Designing an antibody Fv against ArdA from Paenibacillus flagellatus

The target is the antirestriction protein ArdA from Paenibacillus flagellatus, possibly a single domain of the full protein. The site is an acidic surface made up of a helix, the loops on either side of it and a second helical stretch.

Target sequence: MVEIKVYISNLAKYNDGELVGDWITLPTDSEILESFIEKILGEDDEYAIHDYEAFFSIYEFDNPYKLNELLQQLKSYDSRLIQSLFYNLSSLEDVLRVLGSGEYSCYYDMESMQDVGL

Starting Fv: VH: QVQLVQSGAEVKKPGSSVKVSCKASGYTFTVHAIHWVRQAPGQGLEWMGVIYIGEGITDYNQRFKGRVTITADESTSTAYMELSSLRSEDTAVYYCARTADGQMGLAYWGQGTLVTVSS VL: DIVMTQTPLSLSVTPGQPASISCRSSRSVVSSGGRRRLHWYLQKPGQSPQLLIYKGSNRHIGVPDRFSGSGSGTDFTLKISRVEAEDVGVYYCSQTLESPRTFGQGTKLEIK

Residues are numbered sequentially along each chain. In the starting model, the heavy chain sits over target Thr28 to Ser35 and reaches Tyr65, Gln72 and Gln73, while the light chain meets Glu31, Glu34, Glu38 and the loop from Gly42 to Asp45. All structures and binding outcomes here are computational estimates, and none has been measured. Each round makes one mutation in the incumbent, the best design so far, and the mutation is carried forward only if it improves the prediction.

Round one makes light-chain p.Lys55Arg in CDR-L2, where the lysine forms salt bridges with target Glu34 and Glu38. If this mutation is made, binding is predicted to be far poorer. The variant has no reliable pose, so its contacts cannot be read. Arginine keeps the charge, which suggests that its longer, broader tip fits badly between the two carboxylates.

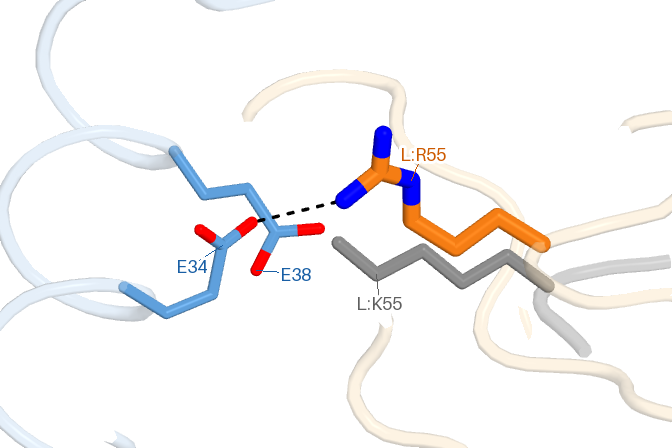
Light-chain p.Lys55Arg with target Glu34 and Glu38, showing the old side chain in gray, the new one in orange and target residues in blue. Only one of the repeated predictions is pictured each time, with dashes for its possible hydrogen bonds; some don't hold up in repeat predictions, and the text doesn't count them.

Round two makes light-chain p.Arg37Ser in CDR-L1, replacing another salt-bridge partner of target Glu38. The variant's affinity is estimated to be close to the incumbent's. Serine makes no lasting contact, and heavy-chain Met104 loses touch with target Ser35. This bridge seems dispensable, perhaps because light-chain Lys55 also pairs with Glu38. The starting design remains the incumbent.

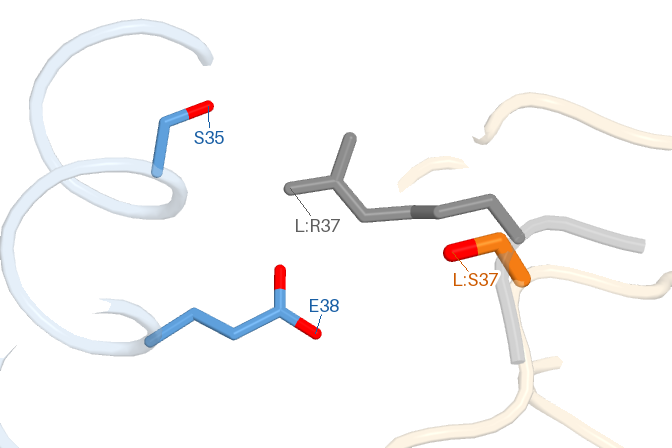
Light-chain p.Arg37Ser with target Ser35 and Glu38.

Round three evaluates light-chain p.Gly33Tyr in CDR-L1, where the glycine shares a backbone hydrogen bond with target Glu43. The result is a predicted tighter binder, which becomes the incumbent. Tyrosine gives up that bond and rests against target Lys39, while heavy-chain Thr28 gains a hydrogen bond to target Gln73. The new packing may help, but so may a change in the loop's shape once glycine is gone.

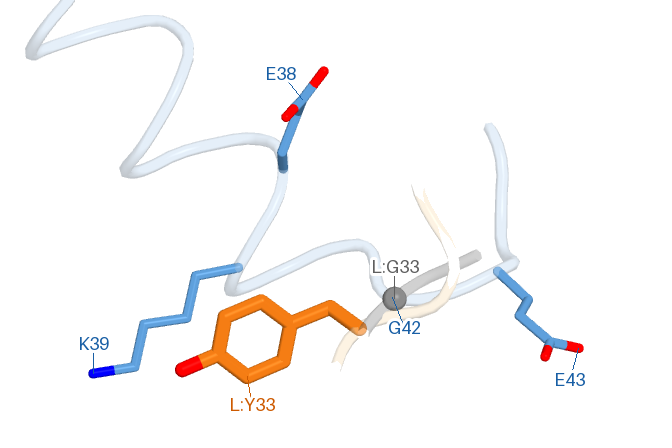
Light-chain p.Gly33Tyr with target Glu38, Lys39, Gly42 and Glu43.

Round four makes heavy-chain p.His32Thr in CDR-H1, where the histidine lies against target Ser30. With this mutation, modelled binding is much poorer. Threonine forms a hydrogen bond to Ser30, but heavy-chain Asp101 loses its own bond to that serine and heavy-chain Met104 leaves target Ser35. Both belong to CDR-H3, so the histidine ring may help hold that loop in place.

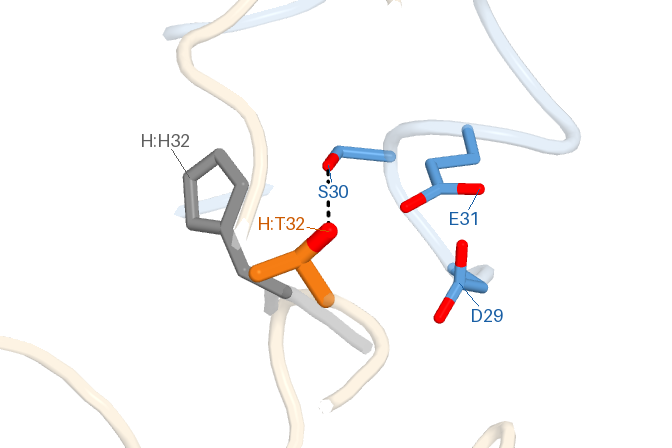
Heavy-chain p.His32Thr with target Asp29, Ser30 and Glu31.

Round five makes heavy-chain p.Ala33Leu in CDR-H1, at an alanine whose backbone forms a hydrogen bond with target Asp29. The variant's affinity is estimated to be far below the incumbent's. The model finds no convincing pose. With the backbone so close to the target, there is probably little room for a larger side chain.

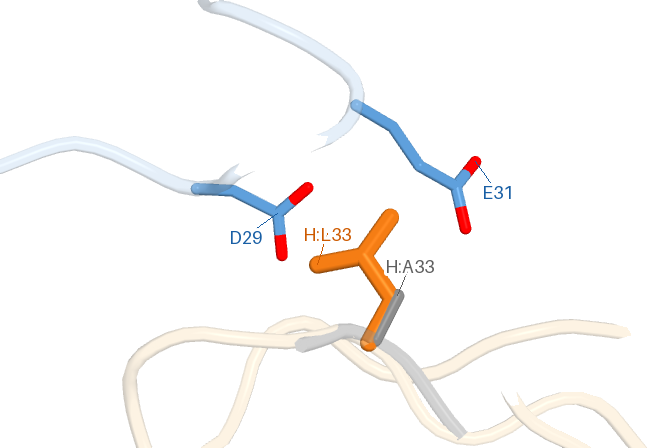
Heavy-chain p.Ala33Leu, laid onto the earlier design's pose, with target Asp29 and Glu31.

Round six evaluates heavy-chain p.Gly102Tyr in CDR-H3, where the glycine only grazes target Glu34 and Tyr65. The result is a predicted looser binder than the incumbent. The new ring meets Tyr65, while heavy-chain Glu55 draws away from target Asp29, losing both packing and a close like-charge encounter. These contacts do not clearly explain the decline.

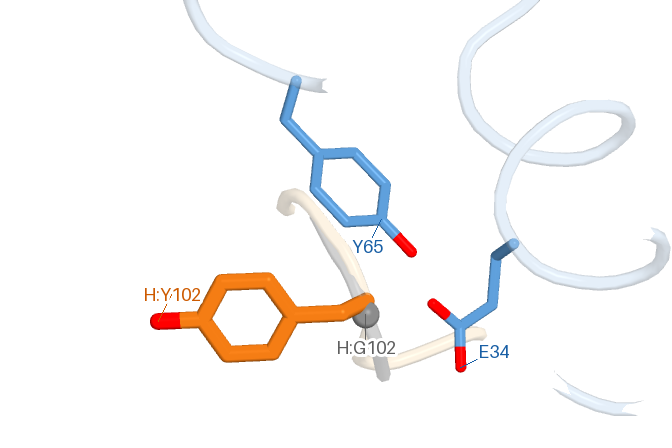
Heavy-chain p.Gly102Tyr with target Glu34 and Tyr65.

Round seven makes heavy-chain p.Met104Leu in CDR-H3, where the methionine lies across target Glu31, Glu34 and Ser35. If leucine is substituted, binding is expected to be better, and the variant becomes the incumbent. Leucine keeps the two glutamate contacts without Ser35, and light-chain Lys55 now also packs against Glu34. A shorter, less flexible hydrophobic group may sit more snugly on the glutamates' nonpolar stems.

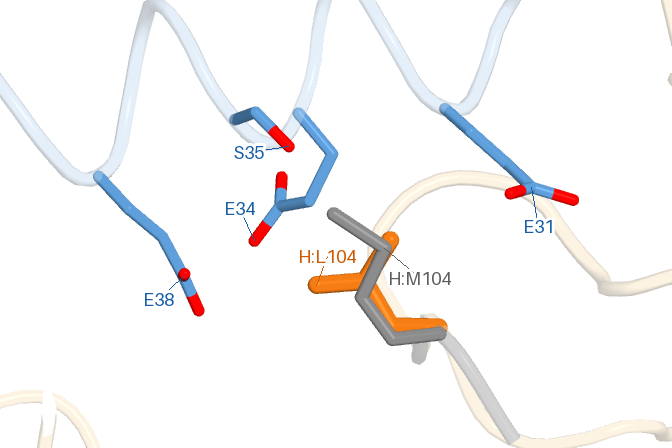
Heavy-chain p.Met104Leu with target Glu31, Glu34, Ser35 and Glu38.

Round eight makes heavy-chain p.Ala33Arg, at the alanine whose backbone bonds to target Asp29. The variant's affinity is estimated to be much lower than the incumbent's. As with leucine, no dependable pose emerges. A positive charge would seem to suit target Asp29 and Glu31, but lack of space probably outweighs any attraction.

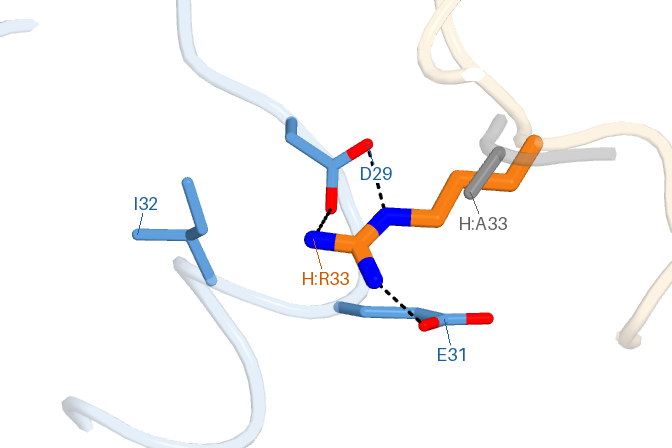
Heavy-chain p.Ala33Arg with target Asp29, Glu31 and Ile32.

Round nine evaluates heavy-chain p.Gly54Leu in CDR-H2, where the glycine just brushes target Lys75. The result is a predicted tighter binder and the new incumbent. Leucine contacts target Pro27, Thr28, Gln72 and Lys75. Around it, heavy-chain Thr30 packs against Lys75, heavy-chain Val31 gains a backbone hydrogen bond to Gln72, and heavy-chain Glu74, in the framework, forms a salt bridge with Lys75. A side chain here plausibly steadies the loop and engages a surface that glycine leaves unused.

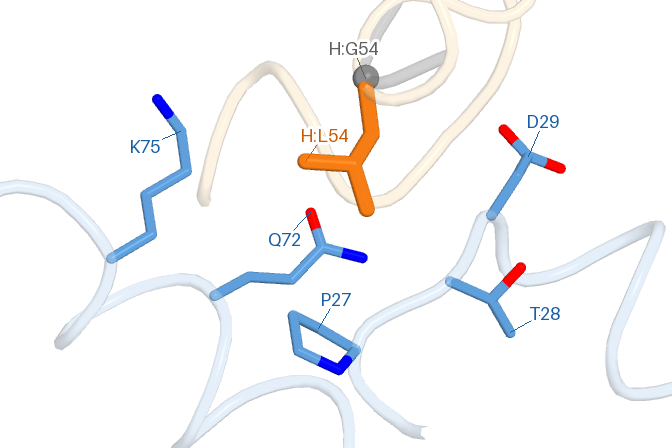
Heavy-chain p.Gly54Leu with target Pro27, Thr28, Asp29, Gln72 and Lys75.

Round ten makes heavy-chain p.Ala33Asn, again at the backbone partner of target Asp29. If this mutation is made, binding is predicted to be far poorer. Asparagine keeps the backbone bond and adds hydrogen bonds to Asp29 and Glu31, yet heavy-chain Thr28, Thr30 and Val31 lose packing on target Gln73, Lys75 and Glu69, respectively. Hydrophobic, charged and polar replacements all fare badly, which points to size as the constraint.

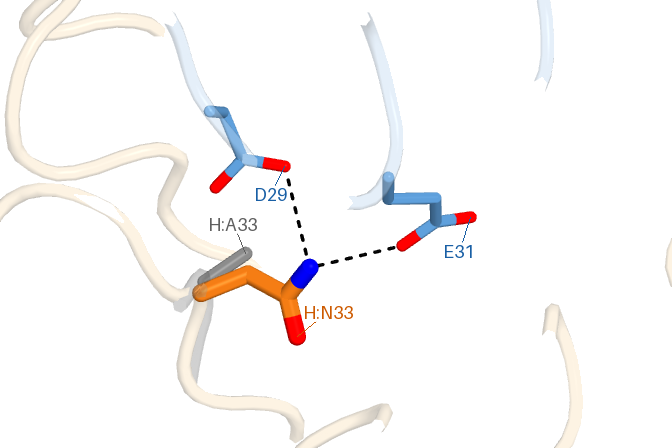
Heavy-chain p.Ala33Asn with target Asp29 and Glu31.

Round eleven makes light-chain p.Tyr33Leu, replacing a ring that by now rests on target Glu38 as well as Lys39. The variant's computed affinity is lower than the incumbent's. Leucine touches Lys39 and Gly42 but not Glu38, and several CDR-H1 contacts with the second helical stretch disappear. Hydrophobic bulk alone does not appear to be what this position needs.

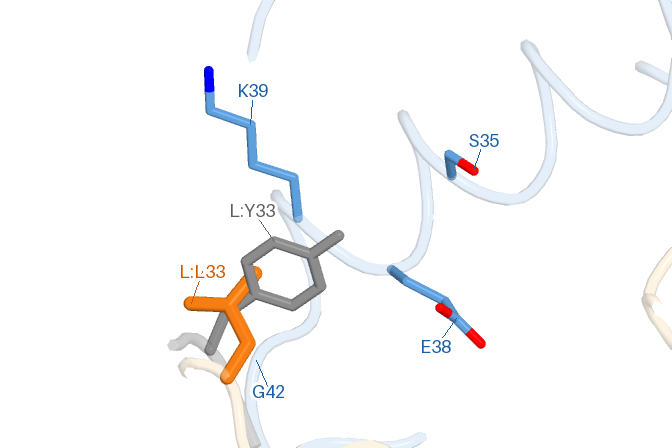
Light-chain p.Tyr33Leu with target Ser35, Glu38, Lys39 and Gly42.

Round twelve evaluates heavy-chain p.Leu104Glu, where the leucine covers target Glu31 and Glu34. The result is predicted to be a much looser binder. The new glutamate makes a backbone hydrogen bond to Glu34 but also brings its negative charge close to that residue, and heavy-chain Thr30 and Leu54 lose target Lys75. Repulsion and lost nonpolar packing are the likely causes, consistent with uncharged methionine and leucine both doing better.

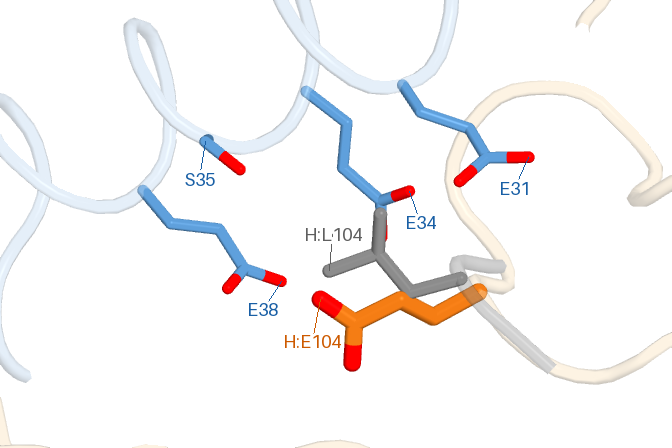
Heavy-chain p.Leu104Glu with target Glu31, Glu34, Ser35 and Glu38.

Round thirteen makes heavy-chain p.Leu54Ser, removing the side chain that spans target Pro27, Thr28, Gln72 and Lys75. With serine, binding is expected to be comparable, so leucine stays. Serine forms a hydrogen bond to Gln72, while the heavy-chain Val31 backbone bond to Gln72 and the heavy-chain Glu74 salt bridge are lost. The earlier gain may therefore owe more to replacing glycine, or to reaching Gln72, than to leucine's bulk.

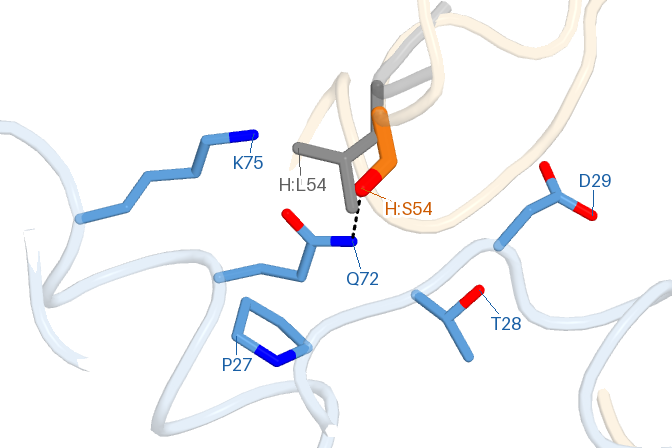
Heavy-chain p.Leu54Ser with target Pro27, Thr28, Asp29, Gln72 and Lys75.

Round fourteen makes heavy-chain p.Thr30Ile in CDR-H1, where the threonine forms a hydrogen bond to target Gln72 and touches Lys75. The variant's estimated affinity is near the incumbent's, and threonine is kept. Isoleucine packs against Gln72, and neighbouring heavy-chain Thr28 and Val31 shed some contacts. The hydroxyl seems optional, with packing perhaps standing in for its bond.

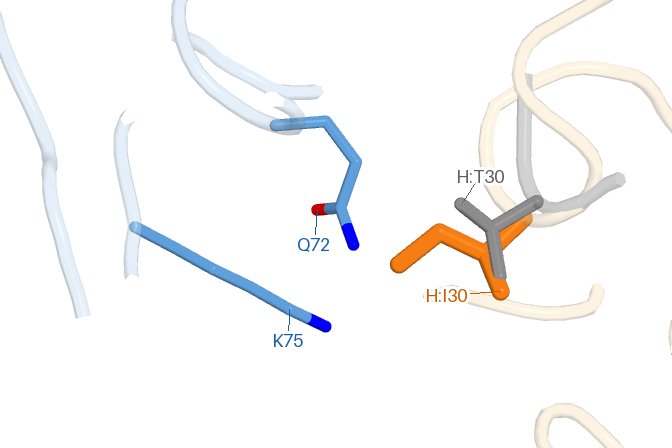
Heavy-chain p.Thr30Ile with target Gln72 and Lys75.

Round fifteen evaluates light-chain p.Tyr33Ser, at the ring lying on target Glu38 and Lys39. The result is predicted to bind about as tightly as the incumbent, which keeps its tyrosine. Serine forms a hydrogen bond to the backbone of Glu38, while a few CDR-H1 contacts are lost. A ring is thus apparently unnecessary. Tyrosine and serine both reach Glu38 and leucine does not, which may account for the difference.

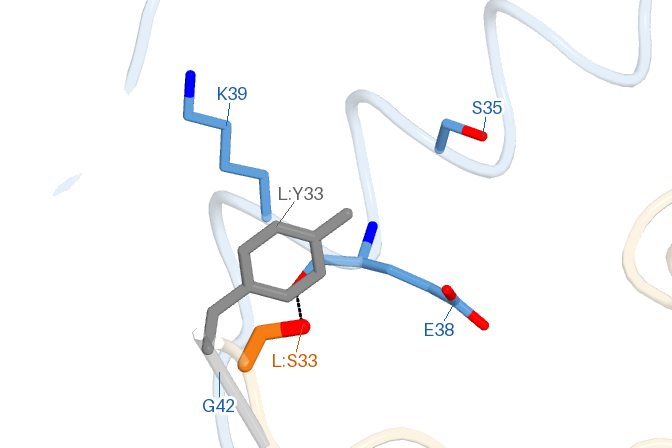
Light-chain p.Tyr33Ser with target Ser35, Glu38, Lys39 and Gly42.

Round sixteen makes heavy-chain p.Glu55Asp in CDR-H2. The glutamate forms hydrogen bonds to target Thr28 and the Asp29 backbone and touches Ile32, but sits near the negative charge of Asp29. If it is shortened to aspartate, predicted binding is comparable, and the mutation is not kept. Aspartate retains only a faint contact with Ile32. Relief from repulsion may offset the lost hydrogen bonds.

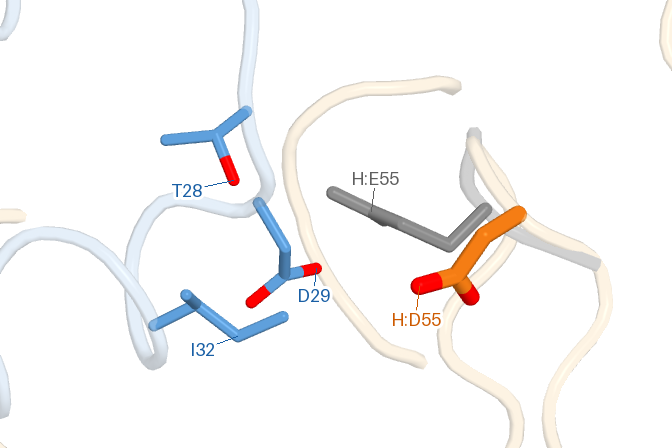
Heavy-chain p.Glu55Asp with target Thr28, Asp29 and Ile32.

Round seventeen makes heavy-chain p.Gly102Arg, at the glycine that skims target Glu34 and Tyr65. The variant's affinity is estimated to be close to the incumbent's, so glycine stays. Arginine lies against Tyr65 without forming a salt bridge, and some CDR-H1 packing is lost. Its flexibility or charge may make it easier to accommodate than tyrosine, though the two are tested in different incumbents. Neither gives a net gain by reaching Tyr65.

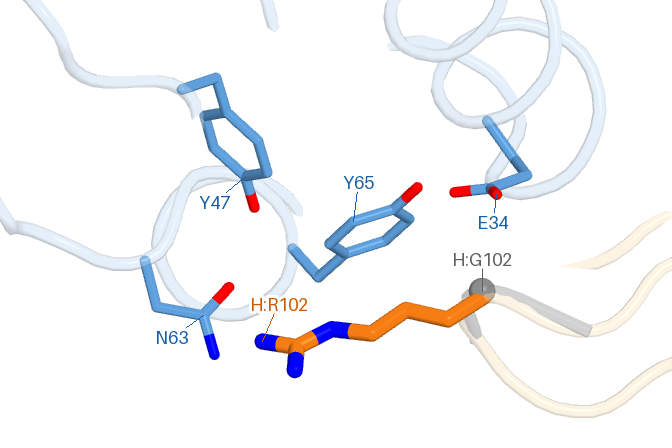
Heavy-chain p.Gly102Arg with target Glu34, Tyr47, Asn63 and Tyr65.

The best design is the incumbent from round nine, which carries light-chain p.Gly33Tyr, heavy-chain p.Met104Leu and heavy-chain p.Gly54Leu. Its predicted binding is far better than that of the starting Fv, and its interface is modelled with confidence.

Final Fv: VH: QVQLVQSGAEVKKPGSSVKVSCKASGYTFTVHAIHWVRQAPGQGLEWMGVIYILEGITDYNQRFKGRVTITADESTSTAYMELSSLRSEDTAVYYCARTADGQLGLAYWGQGTLVTVSS VL: DIVMTQTPLSLSVTPGQPASISCRSSRSVVSSYGRRRLHWYLQKPGQSPQLLIYKGSNRHIGVPDRFSGSGSGTDFTLKISRVEAEDVGVYYCSQTLESPRTFGQGTKLEIK

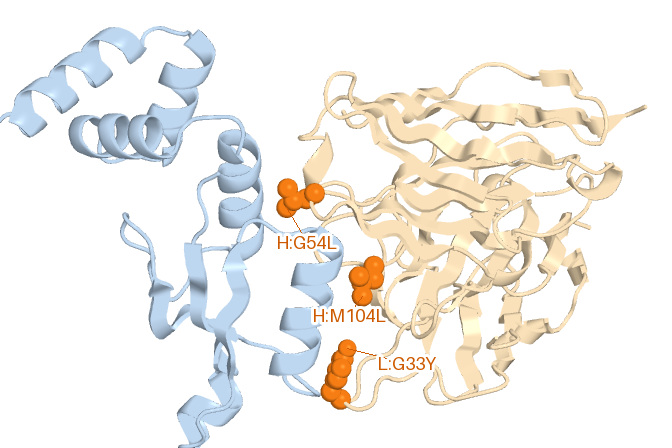
The whole final complex, with the target in pale blue, the binder in pale orange and side chains that differ from the start as orange spheres.

The predictions favor a binder that fits closely around target Asp29 to Glu38. At the centre, they favor a small alanine at heavy-chain 33, histidine at heavy-chain 32, a compact hydrophobic side chain such as leucine at heavy-chain 104, and lysine at light-chain 55 to bridge target Glu34 and Glu38. Heavy-chain His35 and Thr99 and light-chain Arg101 surround target Glu31 in the model, though their importance is untested.

Toward the edges, the predictions favor leucine or serine at heavy-chain 54, reaching target Gln72, and tyrosine or serine at light-chain 33, reaching target Glu38. Light-chain 37 and heavy-chain 30 and 55 each tolerate the one replacement tried, and heavy-chain 102 accepts glycine or arginine. The choices to avoid are a larger residue at heavy-chain 33, threonine at heavy-chain 32, a negative charge at heavy-chain 104 and arginine at light-chain 55, along with the less costly tyrosine at heavy-chain 102 and leucine at light-chain 33. Acidic as this target is, the predictions favor good fit over added positive charge or extra hydrogen bonds.